Researcher: The target is a bacterial esterase, possibly just one domain of it. Which site does the binder cover?

Modeller: A largely helical surface with several aromatic side chains and some flanking loops. All the structures and binding outcomes here are computed, with none measured.

Researcher: The target sequence is: MGGNKWFGSVAHVYHHLQPEDEKRAAIFCQNYGEAGAIDFFGPKLGLPPAISGHQNYFLWGPGDWTGEVVLILDSSDDHERELFASVEDLGQVVSSPLAMPFERRNHIYLCRDLKISVQELWPRLKKWL

The starting minibinder, our first parent sequence, is: HDLDDEDELELLERAVEIFMSGFERMERIKAKYLDEDDEDEEREFSDKSMSALMYLASQALDGKITVEEAEEKMEKYLDNLEKNLARR

The two are predicted to dock like this:
Amino acid sequence: MGGNKWFGSVAHVYHHLQPEDEKRAAIFCQNYGEAGAIDFFGPKLGLPPAISGHQNYFLWGPGDWTGEVVLILDSSDDHERELFASVEDLGQVVSSPLAMPFERRNHIYLCRDLKISVQELWPRLKKWL
Amino acid sequence: HDLDDEDELELLERAVEIFMSGFERMERIKAKYLDEDDEDEEREFSDKSMSALMYLASQALDGKITVEEAEEKMEKYLDNLEKNLARR
């Protein structure tokens, strides 16, 4: 039983989004390892570039993301509900009980309509773990 | 590319898995030995280490070494990094 299903699950969820959502969706990763994995390995599965507030990804910025649609891996939706008008749990990333610690962000949330501007949000993410 | 090729997808997921495992350990080494206030040193360490881990994972993905060989090489790389930092 493989312990790292999060990557394939993100790809599955992304490609099953409604076409309108897929066009606008970013993939937000909370750490630069996850973002690096999406950027380095994701093109083989047709994934868009990752965004993140962590490390160099903060300096590179949000790219073309408008705040309208984003997929986020997290352990709960508390922060997402504060920031977005709508948060939908698209499912758990299920792995073996021996899954790596960072894989314990085990939900994929589809978040819509950021309540503040991306420009207002971005500086605050530098301290977001 | 053919997303229905289960063997190719499994290899990709295994490559991501060993990369993320190495990344987690690299982060623990960084947290233990590097000064969190020296952002340039941390960024340089992360850039170099991430490149090394990605290179090894890509070697497994390309079939040049096995996943197990790539994982072993990652462990040796990180062992060496930690030993060098511990001696400073």

How does it sit?

Modeller: Two helices meet the target. On the first, binder L12, V16 and F19 gather around target F41, while M20 and F23 lie by G33. On the second, binder R43 touches target N56, M50 touches Y32, and M54 touches F40.

Researcher: Would L3A/E17P strengthen the binder's grip?

Modeller: No, the predicted grip is far weaker, with no reliable bound structure. In the parent, binder L3 touches target L45 and E17 touches N4. Alanine shortens a nonpolar contact and proline can disrupt the first helix, so either could be responsible.

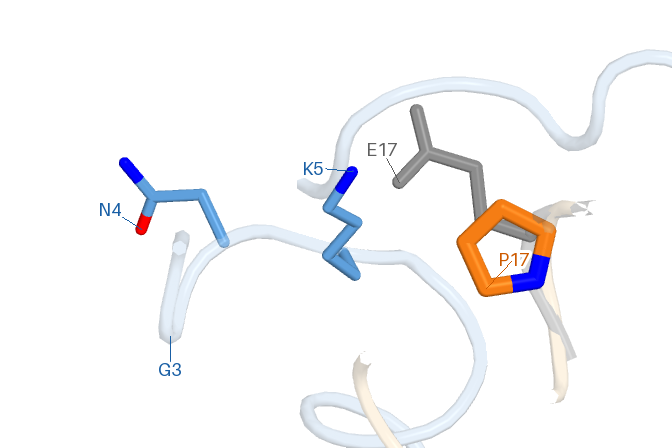
E17P is shown near target G3, N4 and K5, with the old side chain gray, the new one orange and target residues blue, as in all close-ups. Here and below, any dashes link polar atoms that lie close in one sampled model; only those that persist from model to model count as bonds in the text.

Researcher: Is binding lower or higher after E13S/F19L/E42Q/R43T?

Modeller: Much lower in the prediction, and the binder finds no clear placement. Binder E13 and E42 had little or no contact, but F19 lay against target A37 and F41, and R43 against N56. Shrinking those side chains may leave gaps, though no edit is isolated.

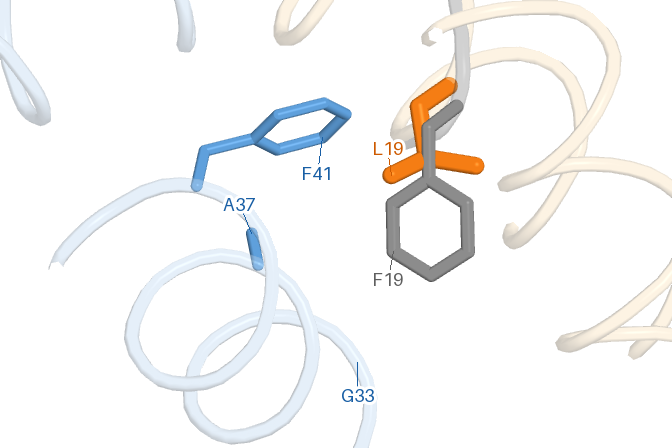
F19L is shown with target G33, A37 and F41.

Researcher: What's the verdict on E17R/A57Q?

Modeller: Very unfavourable for predicted binding, with no dependable pose. Binder A57 sits against target F41, where a longer, polar glutamine may not fit. The charge reversal beside target N4 could also contribute.

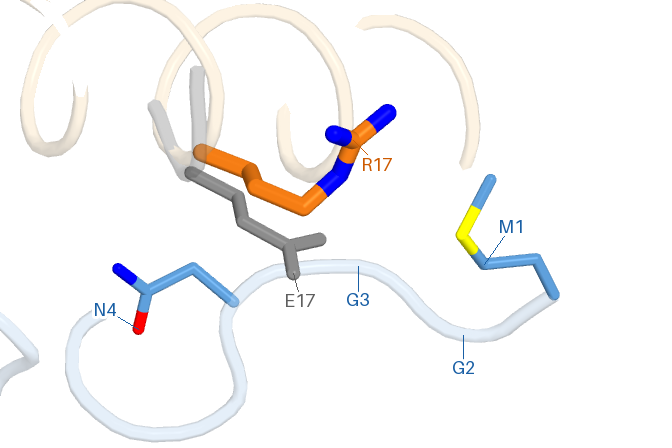
E17R is shown with target M1, G2, G3 and N4.

Researcher: Could V16A give a tighter hold?

Modeller: No, the modelled hold is far looser. Binder V16 nestles among target W6, F7 and F41. Alanine keeps F7 and F41 but loses W6, and binder M20 and E24 both lose target F102. This single edit suggests that valine's branched side chain fills the aromatic pocket and helps seat the helix.

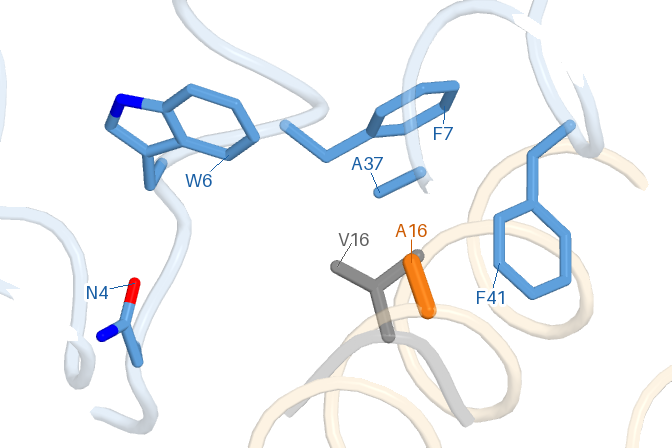
V16A is shown with target W6, F7, A37 and F41.

Researcher: If the parent sequence acquires L3K/L12K/E13Y/E39W, which way does binding move?

Modeller: Sharply downward, most likely, and no convincing complex emerges. Binder L3 touched target L45, and L12 touched F7, F41, K44 and L45. Lysines bring charge to this mostly greasy patch. The new rings replace glutamates with little or no contact, and their effect can't be separated.

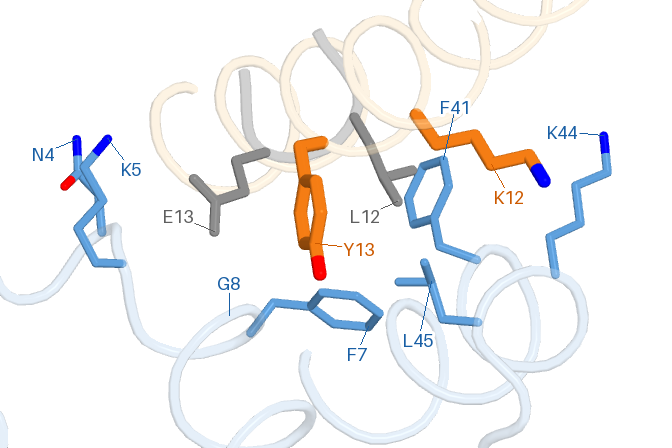
L12K and E13Y are shown with target K5, F7, F41, K44 and L45.

Researcher: Would L12F/V16Q/E17L/E24V strengthen the grip?

Modeller: No, it is predicted to weaken greatly, leaving the pose uncertain. Polar glutamine seems a poor substitute for binder V16 among the target's rings, and phenylalanine at 12 may crowd them. Binder E17 and E24, which touched target N4 and F102, change too, so the blame stays open.

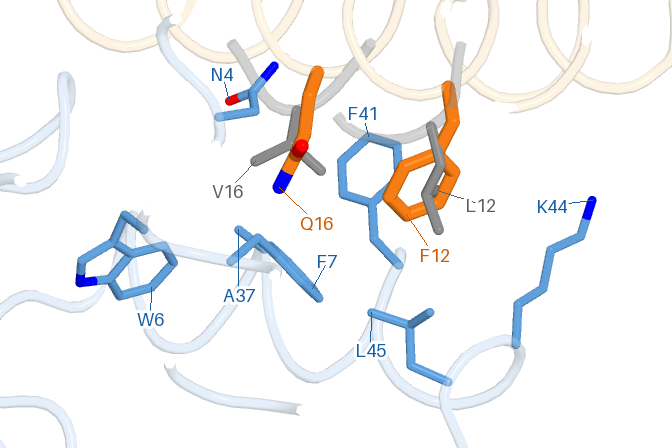
V16Q and L12F are shown with target W6, F7, F41 and L45.

Researcher: Is binding lower or higher with S21Q/M50Y?

Modeller: Lower, as computed. Binder Q21 gains target L98, while Y50 keeps methionine's contact with Y32 and hydrogen bonds to the backbone of Y32 and G36. However, binder F19 loses target A37, and M20 and E24 lose F102. Despite added contacts with G33 and F41, the bulkier pair may shift the helices unfavourably.

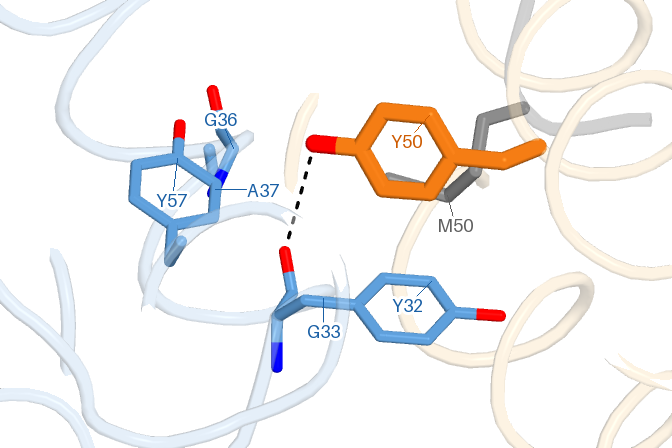
M50Y is shown with target Y32, G33, G36 and A37.

Researcher: What's the verdict on A15V/V16Y?

Modeller: Strongly unfavourable in the model, which gives no trustworthy pose. Binder A15 only grazed target F41, and both edits add bulk there. Tyrosine may overfill the pocket that alanine at 16 seemed to underfill, though A15V could share the cost.

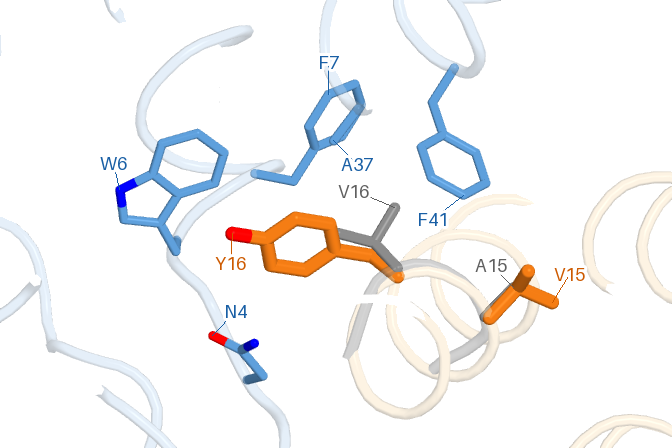
V16Y and A15V are shown with target W6, F7, A37 and F41.

Researcher: Could M26S tighten the hold?

Modeller: No, a looser hold is predicted. Binder M26 only brushes target Y32, serine makes no lasting contact, and binder R43 loses target N56. Those small changes hardly explain the drop. Methionine may support the binder's own packing, and serine is a poorer helix former.

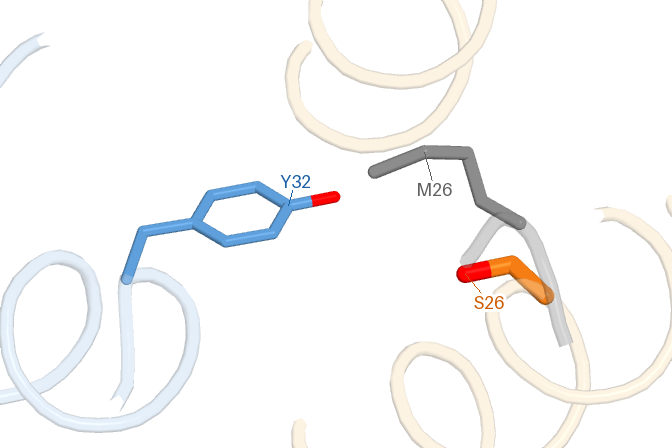
M26S is shown with target Y32.

Researcher: Suppose the parent acquires M20R/E42D. Where does binding go?

Modeller: Downward, most likely. Binder M20 spans target W6, G33, E34 and F102, whereas arginine keeps only W6, and binder E24 loses F102 too. D42 merely skims target Q55. The site probably prefers a flexible, uncharged side chain at 20, even with acidic E34 nearby, but the edits aren't separated.

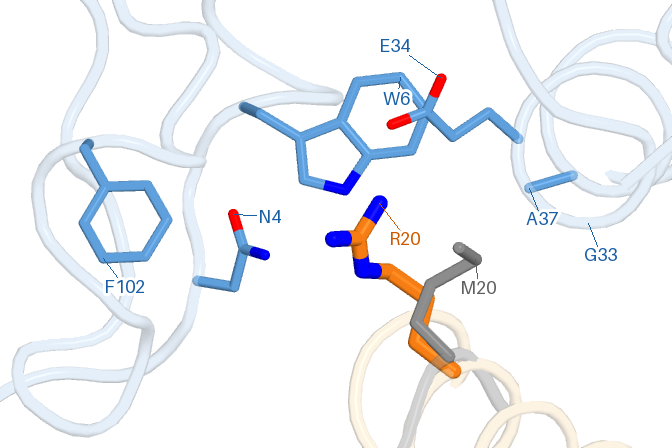
M20R is shown with target W6, G33, E34 and F102.

Researcher: Would F23Y strengthen the grip?

Modeller: Yes, it strengthens predicted binding, and F23Y joins the parent sequence. The ring stays on target Y32 and G33 and now reaches N31. Binder K30 gains a hydrogen bond to target Q55, and D47 to Y32, although E27 loses Y32 and M20 loses F102. The hydroxyl plausibly suits this polar edge while the ring preserves the packing.

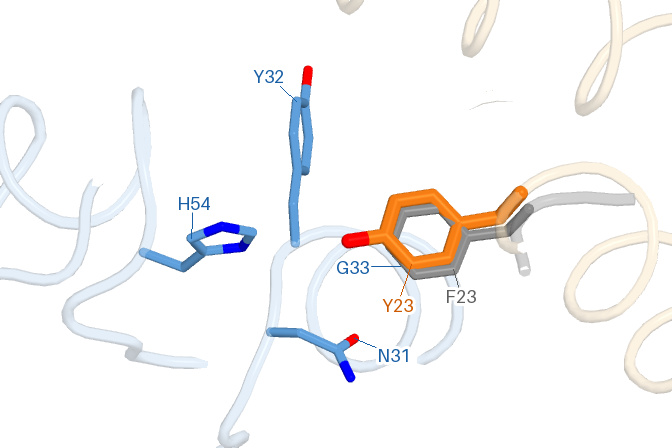
F23Y is shown with target N31, Y32, G33 and H54.

Researcher: Is binding lower or higher after E17G/R43M?

Modeller: Higher, by prediction, so both edits carry forward. Binder R43 touched only target N56. Methionine lies against Q55, N56 and L59, and its backbone hydrogen bonds to N56. Meanwhile glycine gives up most of E17's contact with the target's N-terminus, and binder D47 loses its hydrogen bonds to Y32 and N56. Nonpolar packing on L59 may outweigh those losses, but neither edit is tested alone.

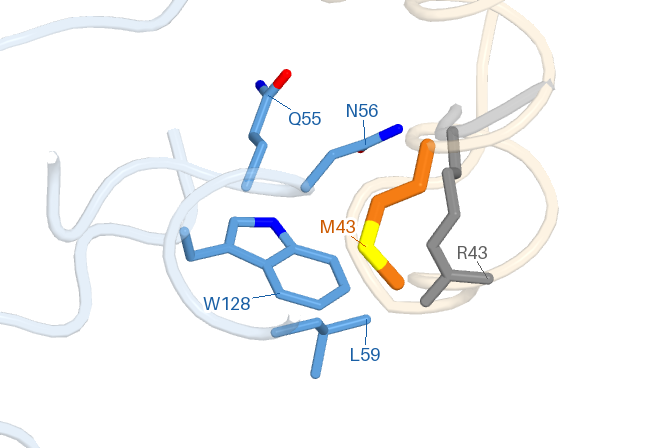
R43M is shown with target Q55, N56, L59 and W128.

Researcher: What's the verdict on L12F/I18K/E27R/D38S?

Modeller: Very unfavourable, with much weaker computed binding and no settled pose. In this parent, binder L12 contacts target F7, F41 and L45, and I18 contacts M1. Binder E27 and loop residue D38 make little or no contact. Crowding by phenylalanine is again possible, as is a penalty for putting lysine beside target M1.

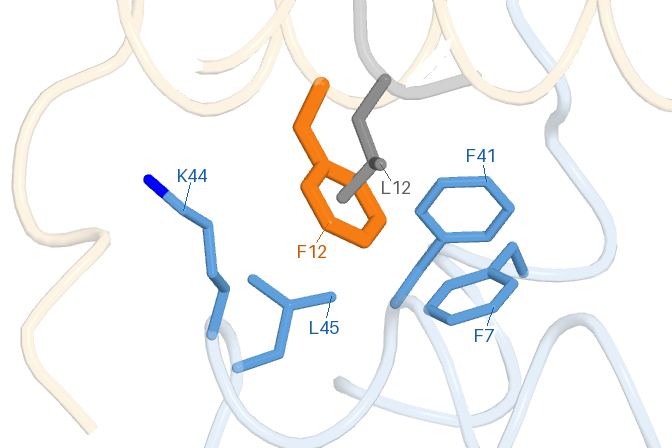
L12F is shown with target F7, F41, K44 and L45.

Researcher: Could E13S/A57G give a tighter hold?

Modeller: No, a far looser one is expected. Binder E13 lay along target K5 and hydrogen bonded to the G8 backbone, whereas serine just grazes N4. Glycine nearly abandons A57's contact with target F41. Binder M20 moves from target G33 and E34 toward P97 and L98, and Y23 trades N31 for L98, suggesting that the binder slips when these supports shrink together.

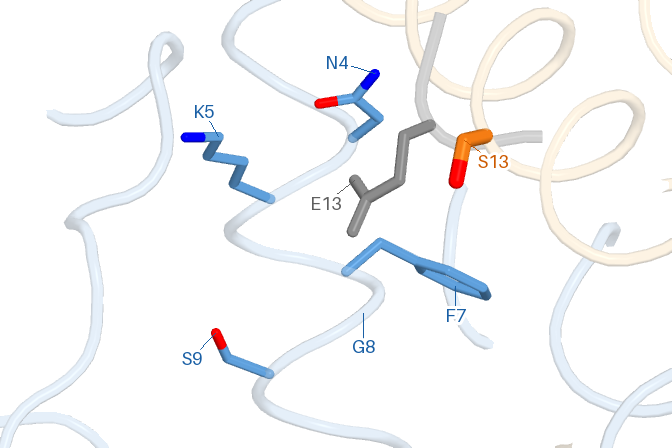
E13S is shown with target N4, K5, F7 and G8.

Researcher: If the parent acquires R14I/E42Q/M54L/L61V, which direction does binding move?

Modeller: Upward, most likely, and all four edits are kept. Binder L54 covers target G36 and F40 as methionine did, and V61 retains F41. I14 stays clear of the target and Q42 is marginal. Elsewhere, binder M20, E24 and M26 gain target F102, M100 and Y32, respectively, while F19 loses F41, K30 loses Q55, and E39 loses a salt bridge to K126. The compact side chains may seat better, but the contacts single out no edit.

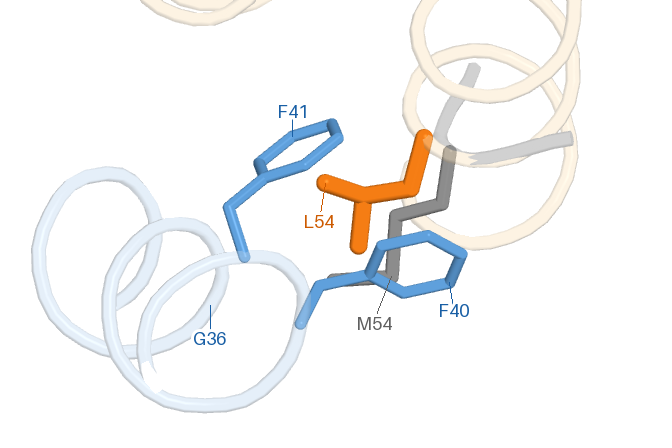
M54L is shown with target G36, F40 and F41.

Researcher: Would L12R/E36I/E39A/M43Y strengthen the grip?

Modeller: No, predicted binding stays roughly where it was, so the parent sequence stands. Binder R12 keeps target F41 and L45, adds F7 and hydrogen bonds to the F41 backbone. But it brings positive charge near target K44, whose salt bridge with binder D62 disappears. Binder I36 keeps target L129 and adds a backbone hydrogen bond to W128, A39 keeps W128, and Y43 trades W128 for Q55. Gains and losses may cancel.

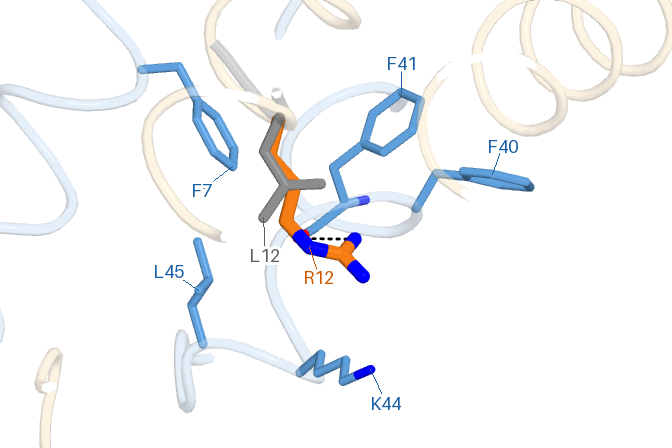
L12R is shown with target F7, F41, K44 and L45.

Researcher: Which design is best overall?

Modeller: The one carrying R14I/E17G/F23Y/E42Q/R43M/M54L/L61V, with a confidently modelled interface and far better predicted binding than the start.

Its sequence is: HDLDDEDELELLEIAVGIFMSGYERMERIKAKYLDEDDEDEQMEFSDKSMSALLYLASQAVDGKITVEEAEEKMEKYLDNLEKNLARR

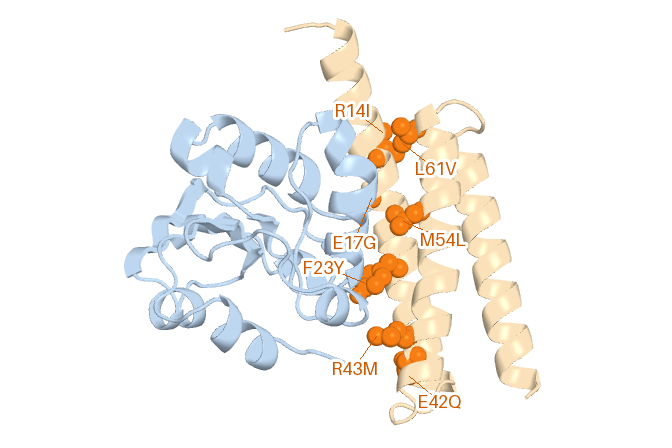
The final complex is shown with the target pale blue, the binder pale orange and the side chains that differ from the start as orange spheres.

Researcher: So what does this target want from a binder?

Modeller: The predictions favor closely fitted nonpolar side chains around target W6, F7, F40, F41 and L45: binder L12, V16, L54, A57 and V61. Valine at 16 has the most direct support. Position 12 can accept arginine in one combination, perhaps because its long stem packs while its tip reaches the backbone.

Around target Y32 and G33, they favor binder F19, the methionines at 20, 26 and 50, and tyrosine at 23, with E27, K30 and S46 hydrogen bonding to Y32. At the edges, the best design has uncharged M43 against target L59 and W128, E13 by K5 and G8, and D62 paired with K44.

They argue against trimming V16 or M26. More tentatively, since these edits came in groups, avoid large or polar residues at 16, phenylalanine at 12, arginine at 20, serine at 13, proline in the first helix, and either glutamine or glycine at 57.